The target was Response regulatory domain-containing protein from Dehalococcoidia bacterium, possibly a single domain of it.

Target sequence: MQEQRRVLVVGRDTDDMDTVTSTLEGSGYSVTGTLHDDIAIDLAASSEFDAILMADMTQKERTELRGEVLRKQPKIKVVQAEGPESVLTLLKQALR

Starting antibody Fv, numbered sequentially along each chain: VH: QVQLKQSGAELMKPGASVKISCKATGYTFNLYNIEWVKQRPGHGLEWIGEIFPLLGYINYNEKFKGKATLTADTSSNTAYMQLSSLTSEDSAVYYCARPRPGSYVGGGGGYLEFWGQGTSVTVSS VL: DIQLTQSPASLSASVGETVTITCRASGNIKNKLAWYQQKQGKSPQLLVYNTNNLADGVPSRFSGSGSGTQYSLKINSLQPEDFGNYYCQHIYTWPPTFGGGTKLELK

Co-folded model of the target and the binder:
Amino acid sequence: MQEQRRVLVVGRDTDDMDTVTSTLEGSGYSVTGTLHDDIAIDLAASSEFDAILMADMTQKERTELRGEVLRKQPKIKVVQAEGPESVLTLLKQALR
Amino acid sequence: QVQLKQSGAELMKPGASVKISCKATGYTFNLYNIEWVKQRPGHGLEWIGEIFPLLGYINYNEKFKGKATLTADTSSNTAYMQLSSLTSEDSAVYYCARPRPGSYVGGGGGYLEFWGQGTSVTVSS
Amino acid sequence: DIQLTQSPASLSASVGETVTITCRASGNIKNKLAWYQQKQGKSPQLLVYNTNNLADGVPSRFSGSGSGTQYSLKINSLQPEDFGNYYCQHIYTWPPTFGGGTKLELK
């Protein structure tokens, strides 16, 4: 049984989040998603993820969330996407 | 195989409380919401609330705040719903359900892919 | 809360016929609509999610469509196992709500 990669997805827009989640699950990733940064931090404190993917966030929001999540999981790969169409490519590169 | 197995039928007196269990197998219990639905004959289906077991995050339909209390025991992969101050209007079949992947933690509902078999609660008049 | 109105409330049809059930929302639900089938004495089963996606194992004779406030479930070439109750549900705004149901009976 090959190990399934686990991805935490944090975003703001439900349509983009639906597209991202569907795309990643279709490629074999296990996805846990939230629209709330405090929930994302709690998830990172409570369960291991291979990557966190941040969508539709401002630079300030990304910088703050990245700092909090890395304190909980220093080895997590951080992926920042500008839209759902690039997420799979960026994630594959980060998890290489 | 994903399976949700609920506790058996309950016959209750008005004013009492009842606790319904929902044992999950076949998936990572902690990482999916468990949602609860009420079905009364002639009144259709009503969404009660959801719990995310890993974190204990709960969203209630406002209609059921104070009536329903959701909990989860991650060591036994079991979710619970307690109904308090029972009246005849609480007589119904209650379902637990797990949404499809992609429902959001803190998001307030998903598309319910797997359902428990239902628990009938009957409150005597 | 967004209200879902299903029509018809009941429907009689023969095996092999094509039927359409509708679900009207009191406000725009942005395609966040599911259809469930419930047979007598059983739990509901997810048929369609996000308006037009078939759930795993659902035969292709089922299809969903719609947008905005108007949604439909179409069942082509009815089979004996298709008789039962059908419910729509939205998950767009909080809380999720269900339609009142449509009973599909063998003529």

All structures, and all gains, losses and ties in binding, were computed rather than measured.

## Design 1

The binder bearing heavy Ser103Asn and light Lys32Ser was predicted to engage the target less tightly than its parent, the starting Fv. Heavy Ser103, in CDR-H3, had grazed target Gly33, while light Lys32, in CDR-L1, had formed salt bridges with target Asp15 and Asp18. The variant could not be placed reliably. Losing the charge pairing was a plausible cause, although the changes were not separated. Neither was kept.

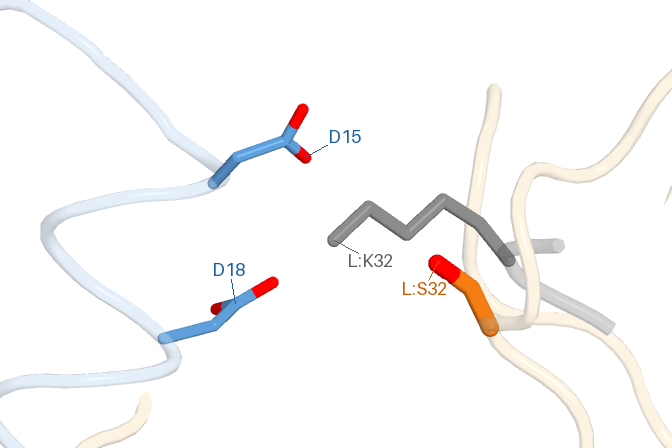
Light Lys32Ser near target Asp15 and Asp18, with the old side chain gray, the new one orange and target residues blue. In every panel, a dashed line is a polar contact in that particular model; the text follows the consensus of the predictions, so the two can differ.

## Design 2

With heavy Tyr104Asp, the modelled binder held the target more loosely and was set aside. The CDR-H3 tyrosine had rested against target Met17 and Gly33 and hydrogen-bonded to target Asp18, including its backbone. No dependable pose emerged, but aspartate would presumably have surrendered that packing and brought a negative charge close to another.

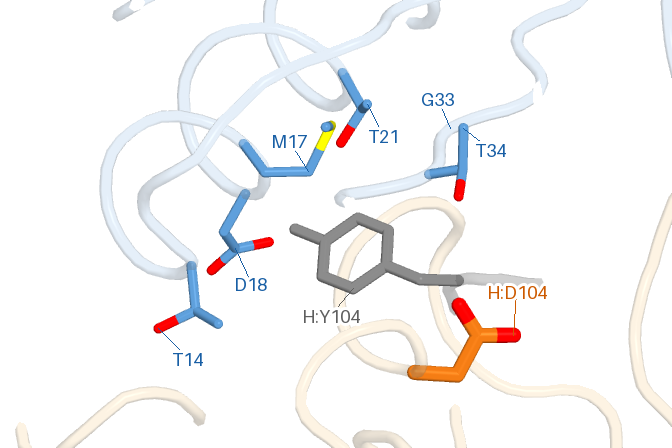
Heavy Tyr104Asp with target Met17, Asp18 and Gly33.

## Design 3

Heavy Phe52Leu was expected to weaken binding and was not retained. The CDR-H2 phenylalanine had lain against Leu43 on a target helix. The variant's placement was uncertain; leucine, though still hydrophobic, may have covered this surface less well than the broad ring.

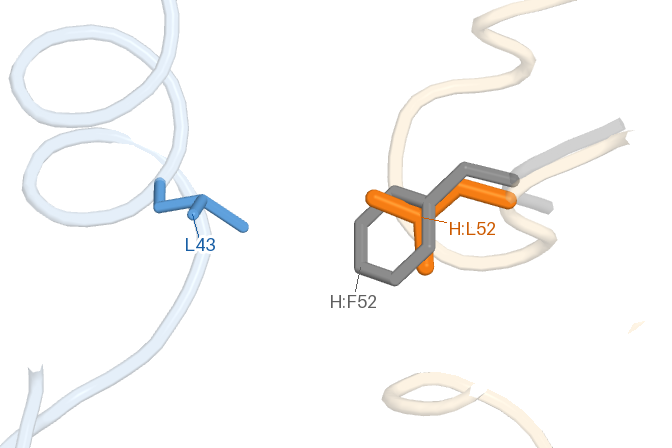
Heavy Phe52Leu beside target Leu43.

## Design 4

After light Lys32Tyr, the predicted affinity was far lower, and the binding geometry was unresolved. Tyrosine could not reproduce the salt bridges to target Asp15 and Asp18. Together with design 1, this suggested that the acidic pair favored a positive partner, and the lysine stayed.

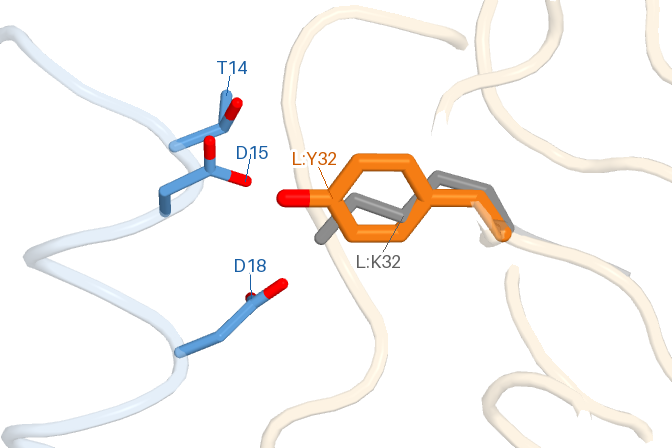
Light Lys32Tyr, laid onto the earlier design's pose, with target Thr14, Asp15 and Asp18.

## Design 5

Heavy Tyr104Leu made the binder stick more tightly in the prediction. Leucine gave up the hydrogen bonds to target Asp18, preserved contact with target Met17 and Gly33, and reached target Leu35. Improved nonpolar packing apparently outweighed the lost polar bonds. This design became the parent.

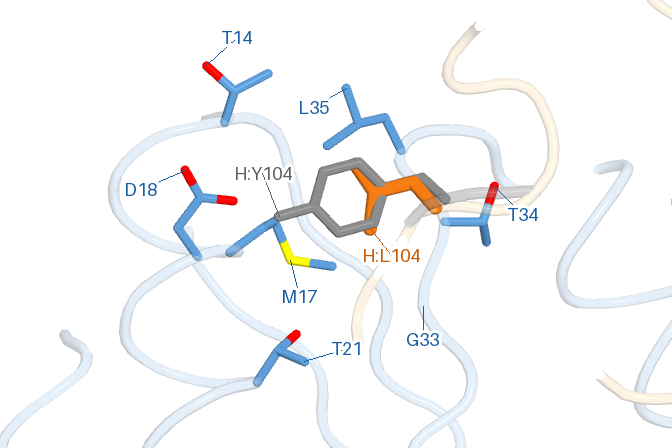
Heavy Tyr104Leu among target Met17, Asp18, Gly33 and Leu35.

## Design 6

Heavy Leu54Tyr and Val105Thr were introduced together, and a large computed impairment followed. Heavy Leu54, in CDR-H2, had contacted target Ser46. Heavy Val105, in CDR-H3, had used its backbone to hydrogen-bond with target strand residues Gly33 and Thr34, and had leaned against target Ile39. No credible complex was obtained. Either added bulk at 54 or a hydroxyl facing the isoleucine could have been responsible, and both changes were dropped.

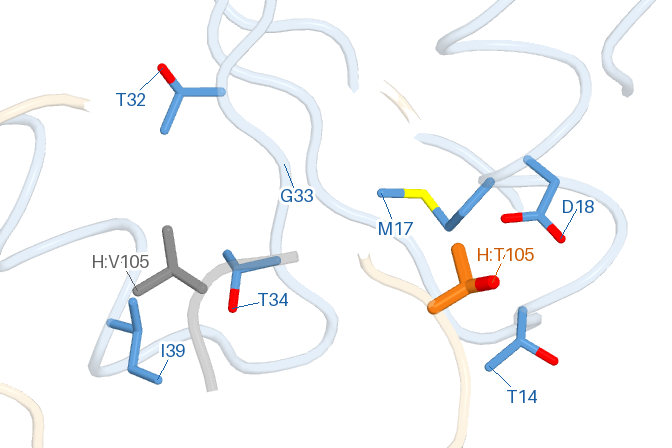
Heavy Val105Thr, laid onto the earlier design's pose, near target Gly33, Thr34 and Ile39.

## Design 7

The binder bearing heavy Gly107Phe was predicted to engage the target about as tightly as the parent. The CDR-H3 glycine had made no lasting contact, whereas the ring met target Thr14 and Leu35. The added contacts did not explain the tie, and the parent was unchanged.

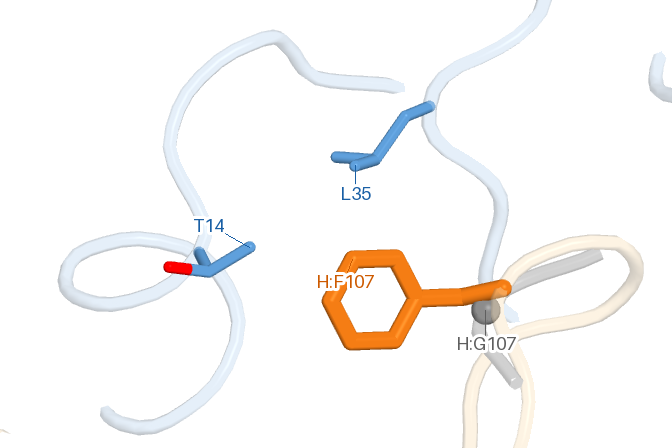
Heavy Gly107Phe with target Thr14 and Leu35.

## Design 8

Once heavy Leu55Lys and Gly106Lys were introduced, modelled binding was much looser. Heavy Leu55, in CDR-H2, had sat against target Asp42 and Leu43, and heavy Gly106 had brushed target His36 and Ile39. The variant lacked a trustworthy pose. Despite the nearby aspartate, lysine may have suited target Leu43 poorly, or a long side chain at 106 may have crowded the interface. The pair was discarded.

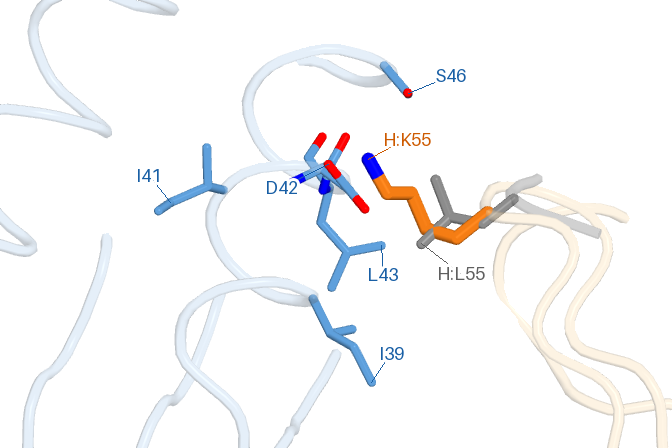
Heavy Leu55Lys, laid onto the earlier design's pose, near target Asp42 and Leu43.

## Design 9

Heavy Phe52Arg with Gly102Phe was expected to weaken binding sharply. The changes put a charge where the ring had met target Leu43, and bulk on a CDR-H3 glycine whose backbone had hydrogen-bonded to target Glu25. Either might have been disruptive, but no reliable structure was available to distinguish them. Neither was carried forward.

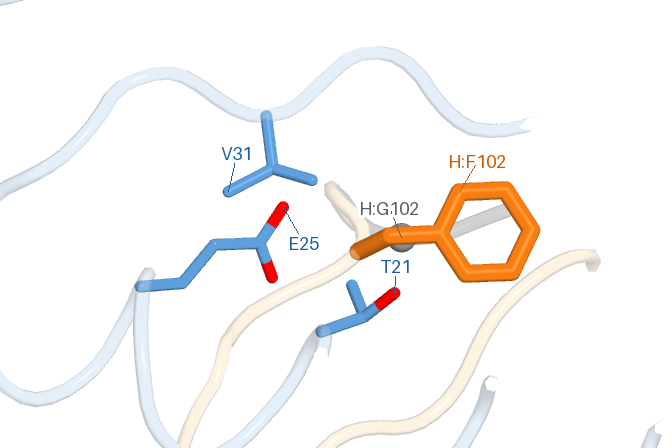
Heavy Gly102Phe, laid onto the earlier design's pose, with target Thr21, Glu25 and Val31.

## Design 10

After heavy Leu55Thr and Leu104Trp, the computed affinity was much lower, and the parent stood. The leucines had covered separate target patches: Asp42 and Leu43 for position 55, and Met17, Gly33 and Leu35 for position 104. The new arrangement was indeterminate. Threonine may have offered too little nonpolar surface, or tryptophan too much bulk.

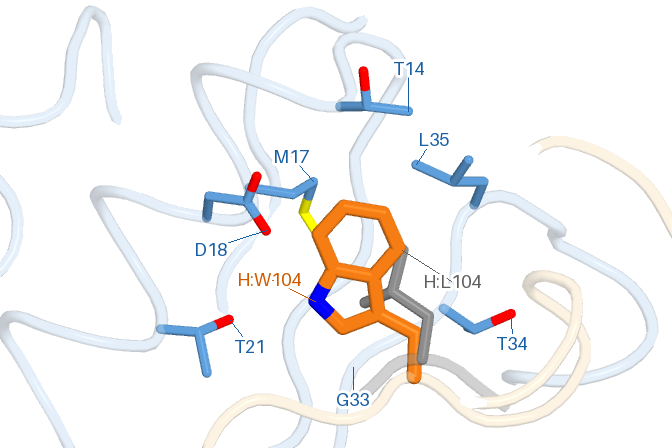
Heavy Leu104Trp among target Met17, Gly33 and Leu35.

## Design 11

Heavy Leu54Phe and Pro101Ala made the modelled binder stick far less tightly and were rejected. Heavy Leu54 had touched target Ser46, and heavy Pro101 target Glu25. The variant's position on the target remained doubtful. Removing proline could have loosened CDR-H3, though a poor fit of the ring at 54 was also possible.

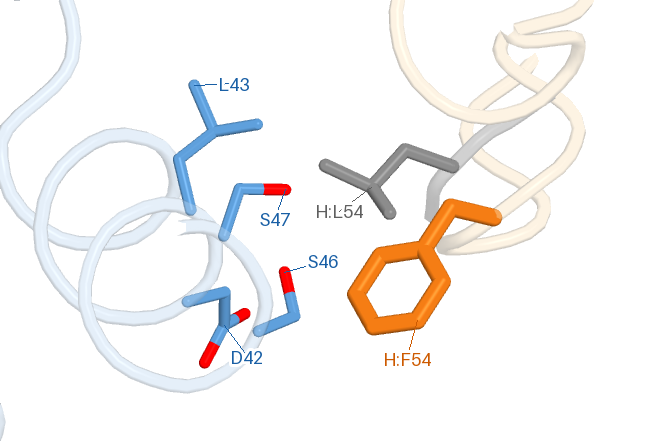
Heavy Leu54Phe near target Ser46 and Ser47.

## Design 12

The binder received heavy Leu54Glu and Ser103Lys, and the predicted result was impairment. Glutamate lost the leucine's contact with target Ser46 and only skimmed target Ser47. Lysine found no stable partner where serine had grazed target Gly33, and heavy Pro101 lost contact with target Glu25. The new charges thus seemed to cost packing without gaining salt bridges. Neither was kept.

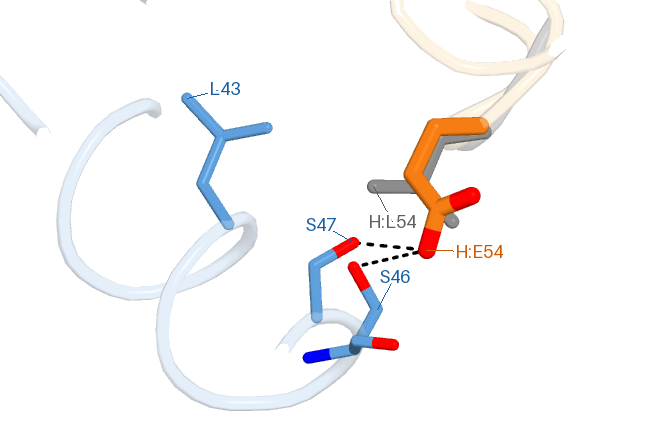
Heavy Leu54Glu with target Leu43, Ser46 and Ser47.

## Design 13

The binder bearing heavy Leu54Met and Leu55Phe was predicted to engage the target far less tightly than the parent, which was retained. The leucines had lined the target helix at Asp42, Leu43 and Ser46. Both replacements were hydrophobic, yet no convincing pose was found, hinting that shape mattered here as well as nonpolar character.

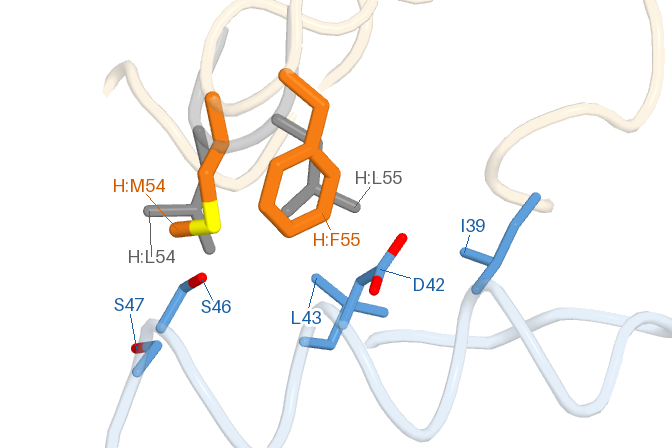
Heavy Leu55Phe and Leu54Met beside target Asp42, Leu43 and Ser46.

## Design 14

With heavy Leu54Val and Val105Leu, computed binding was much looser, and the complex was poorly defined. Valine may have fallen short of target Ser46. Alternatively, leucine may have crowded target Ile39 and disturbed the backbone bonds to target Gly33 and Thr34, since β-branched valine suits an extended strand particularly well. Both changes were dropped.

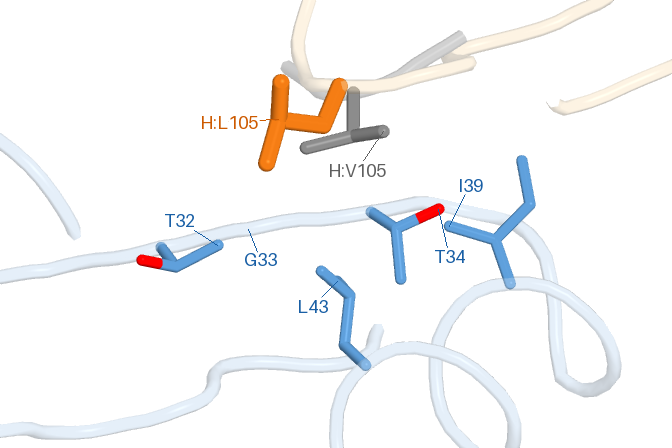
Heavy Val105Leu near target Gly33, Thr34 and Ile39.

## Design 15

Heavy Leu55Ile with Gly108Pro was expected to improve binding greatly. Isoleucine kept the leucine's contacts with target Asp42 and Leu43, and position 108 made no persistent target contact before or after. Elsewhere, heavy Leu31 gained contact with target Arg6, heavy Phe52 with target Thr32, and heavy Leu54 with target Ser47, while heavy Pro101 left target Glu25. Proline may have stiffened CDR-H3, or isoleucine may have reseated CDR-H2; neither could be credited alone. This design became the parent.

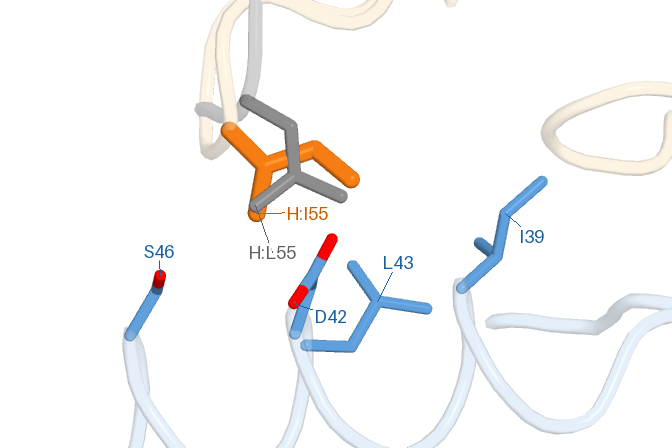
Heavy Leu55Ile beside target Asp42 and Leu43.

## Design 16

After heavy Leu104Lys and Gly107Phe, the predicted affinity was higher, and both changes were adopted. Lysine exchanged the leucine's contacts with target Met17, Gly33 and Leu35 for packing along target Asp18 and Thr21 and a salt bridge to that aspartate. Phenylalanine, replacing a glycine without steady contacts, settled against target Thr34 and Leu35. Heavy Ser103 also gained backbone hydrogen bonds to the backbone of target Val31 and Gly33. Heavy Gly107Phe alone had been neutral in an earlier parent, so the changes may have cooperated, with the ring covering target Leu35 as lysine turned toward the acid.

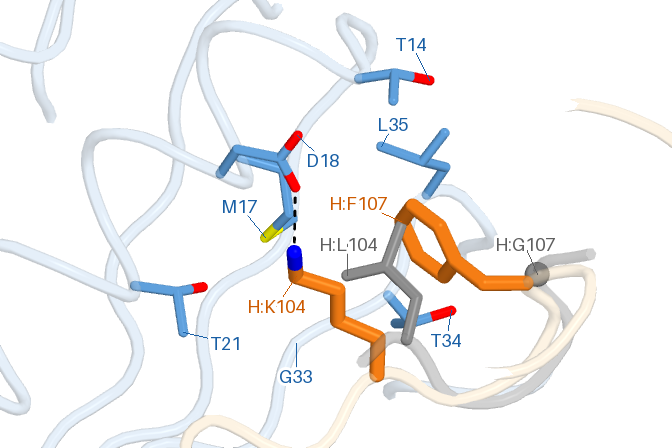
Heavy Leu104Lys and Gly107Phe with target Asp18, Thr21, Thr34 and Leu35.

## Final design and target preferences

Design 16 was the best overall, with a confidently modelled interface and far stronger predicted binding than the start. It carried heavy Leu55Ile, Tyr104Lys, Gly107Phe and Gly108Pro.

Final sequence: VH: QVQLKQSGAELMKPGASVKISCKATGYTFNLYNIEWVKQRPGHGLEWIGEIFPLIGYINYNEKFKGKATLTADTSSNTAYMQLSSLTSEDSAVYYCARPRPGSKVGFPGGYLEFWGQGTSVTVSS VL: DIQLTQSPASLSASVGETVTITCRASGNIKNKLAWYQQKQGKSPQLLVYNTNNLADGVPSRFSGSGSGTQYSLKINSLQPEDFGNYYCQHIYTWPPTFGGGTKLELK

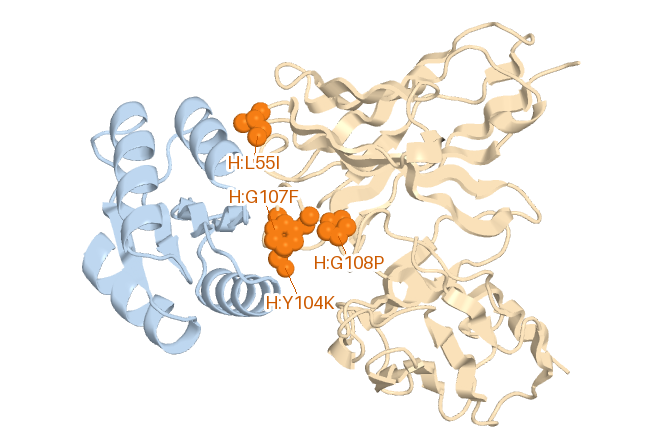
The final complex, with the target pale blue, the binder pale orange and side chains differing from the start as orange spheres.

The predictions favored positive charge opposite target Asp15 and Asp18, supplied by light Lys32 and, for Asp18, heavy Lys104. Leucine at heavy 104 also improved on tyrosine, apparently through packing. Along target strand residues Val31, Gly33 and Thr34, the favored design made backbone hydrogen bonds through heavy Ser103 and Val105. Heavy Pro101 and Gly102 met target Glu25, heavy Phe107 covered target Leu35, and heavy Pro108 possibly braced the loop.

Over the target helix spanning Ile39 to Ser46, the predictions favored closely fitted hydrophobic or aromatic side chains: heavy Phe52, Leu54, Ile55, Tyr57 and Val105. They disfavored aspartate at heavy 104, leucine at heavy 52, and loss of the light Lys32 charge. Designs that altered heavy 54 or 105, or added charge at heavy 52 or 55, also fared worse, although each carried a second change that may have shared the blame.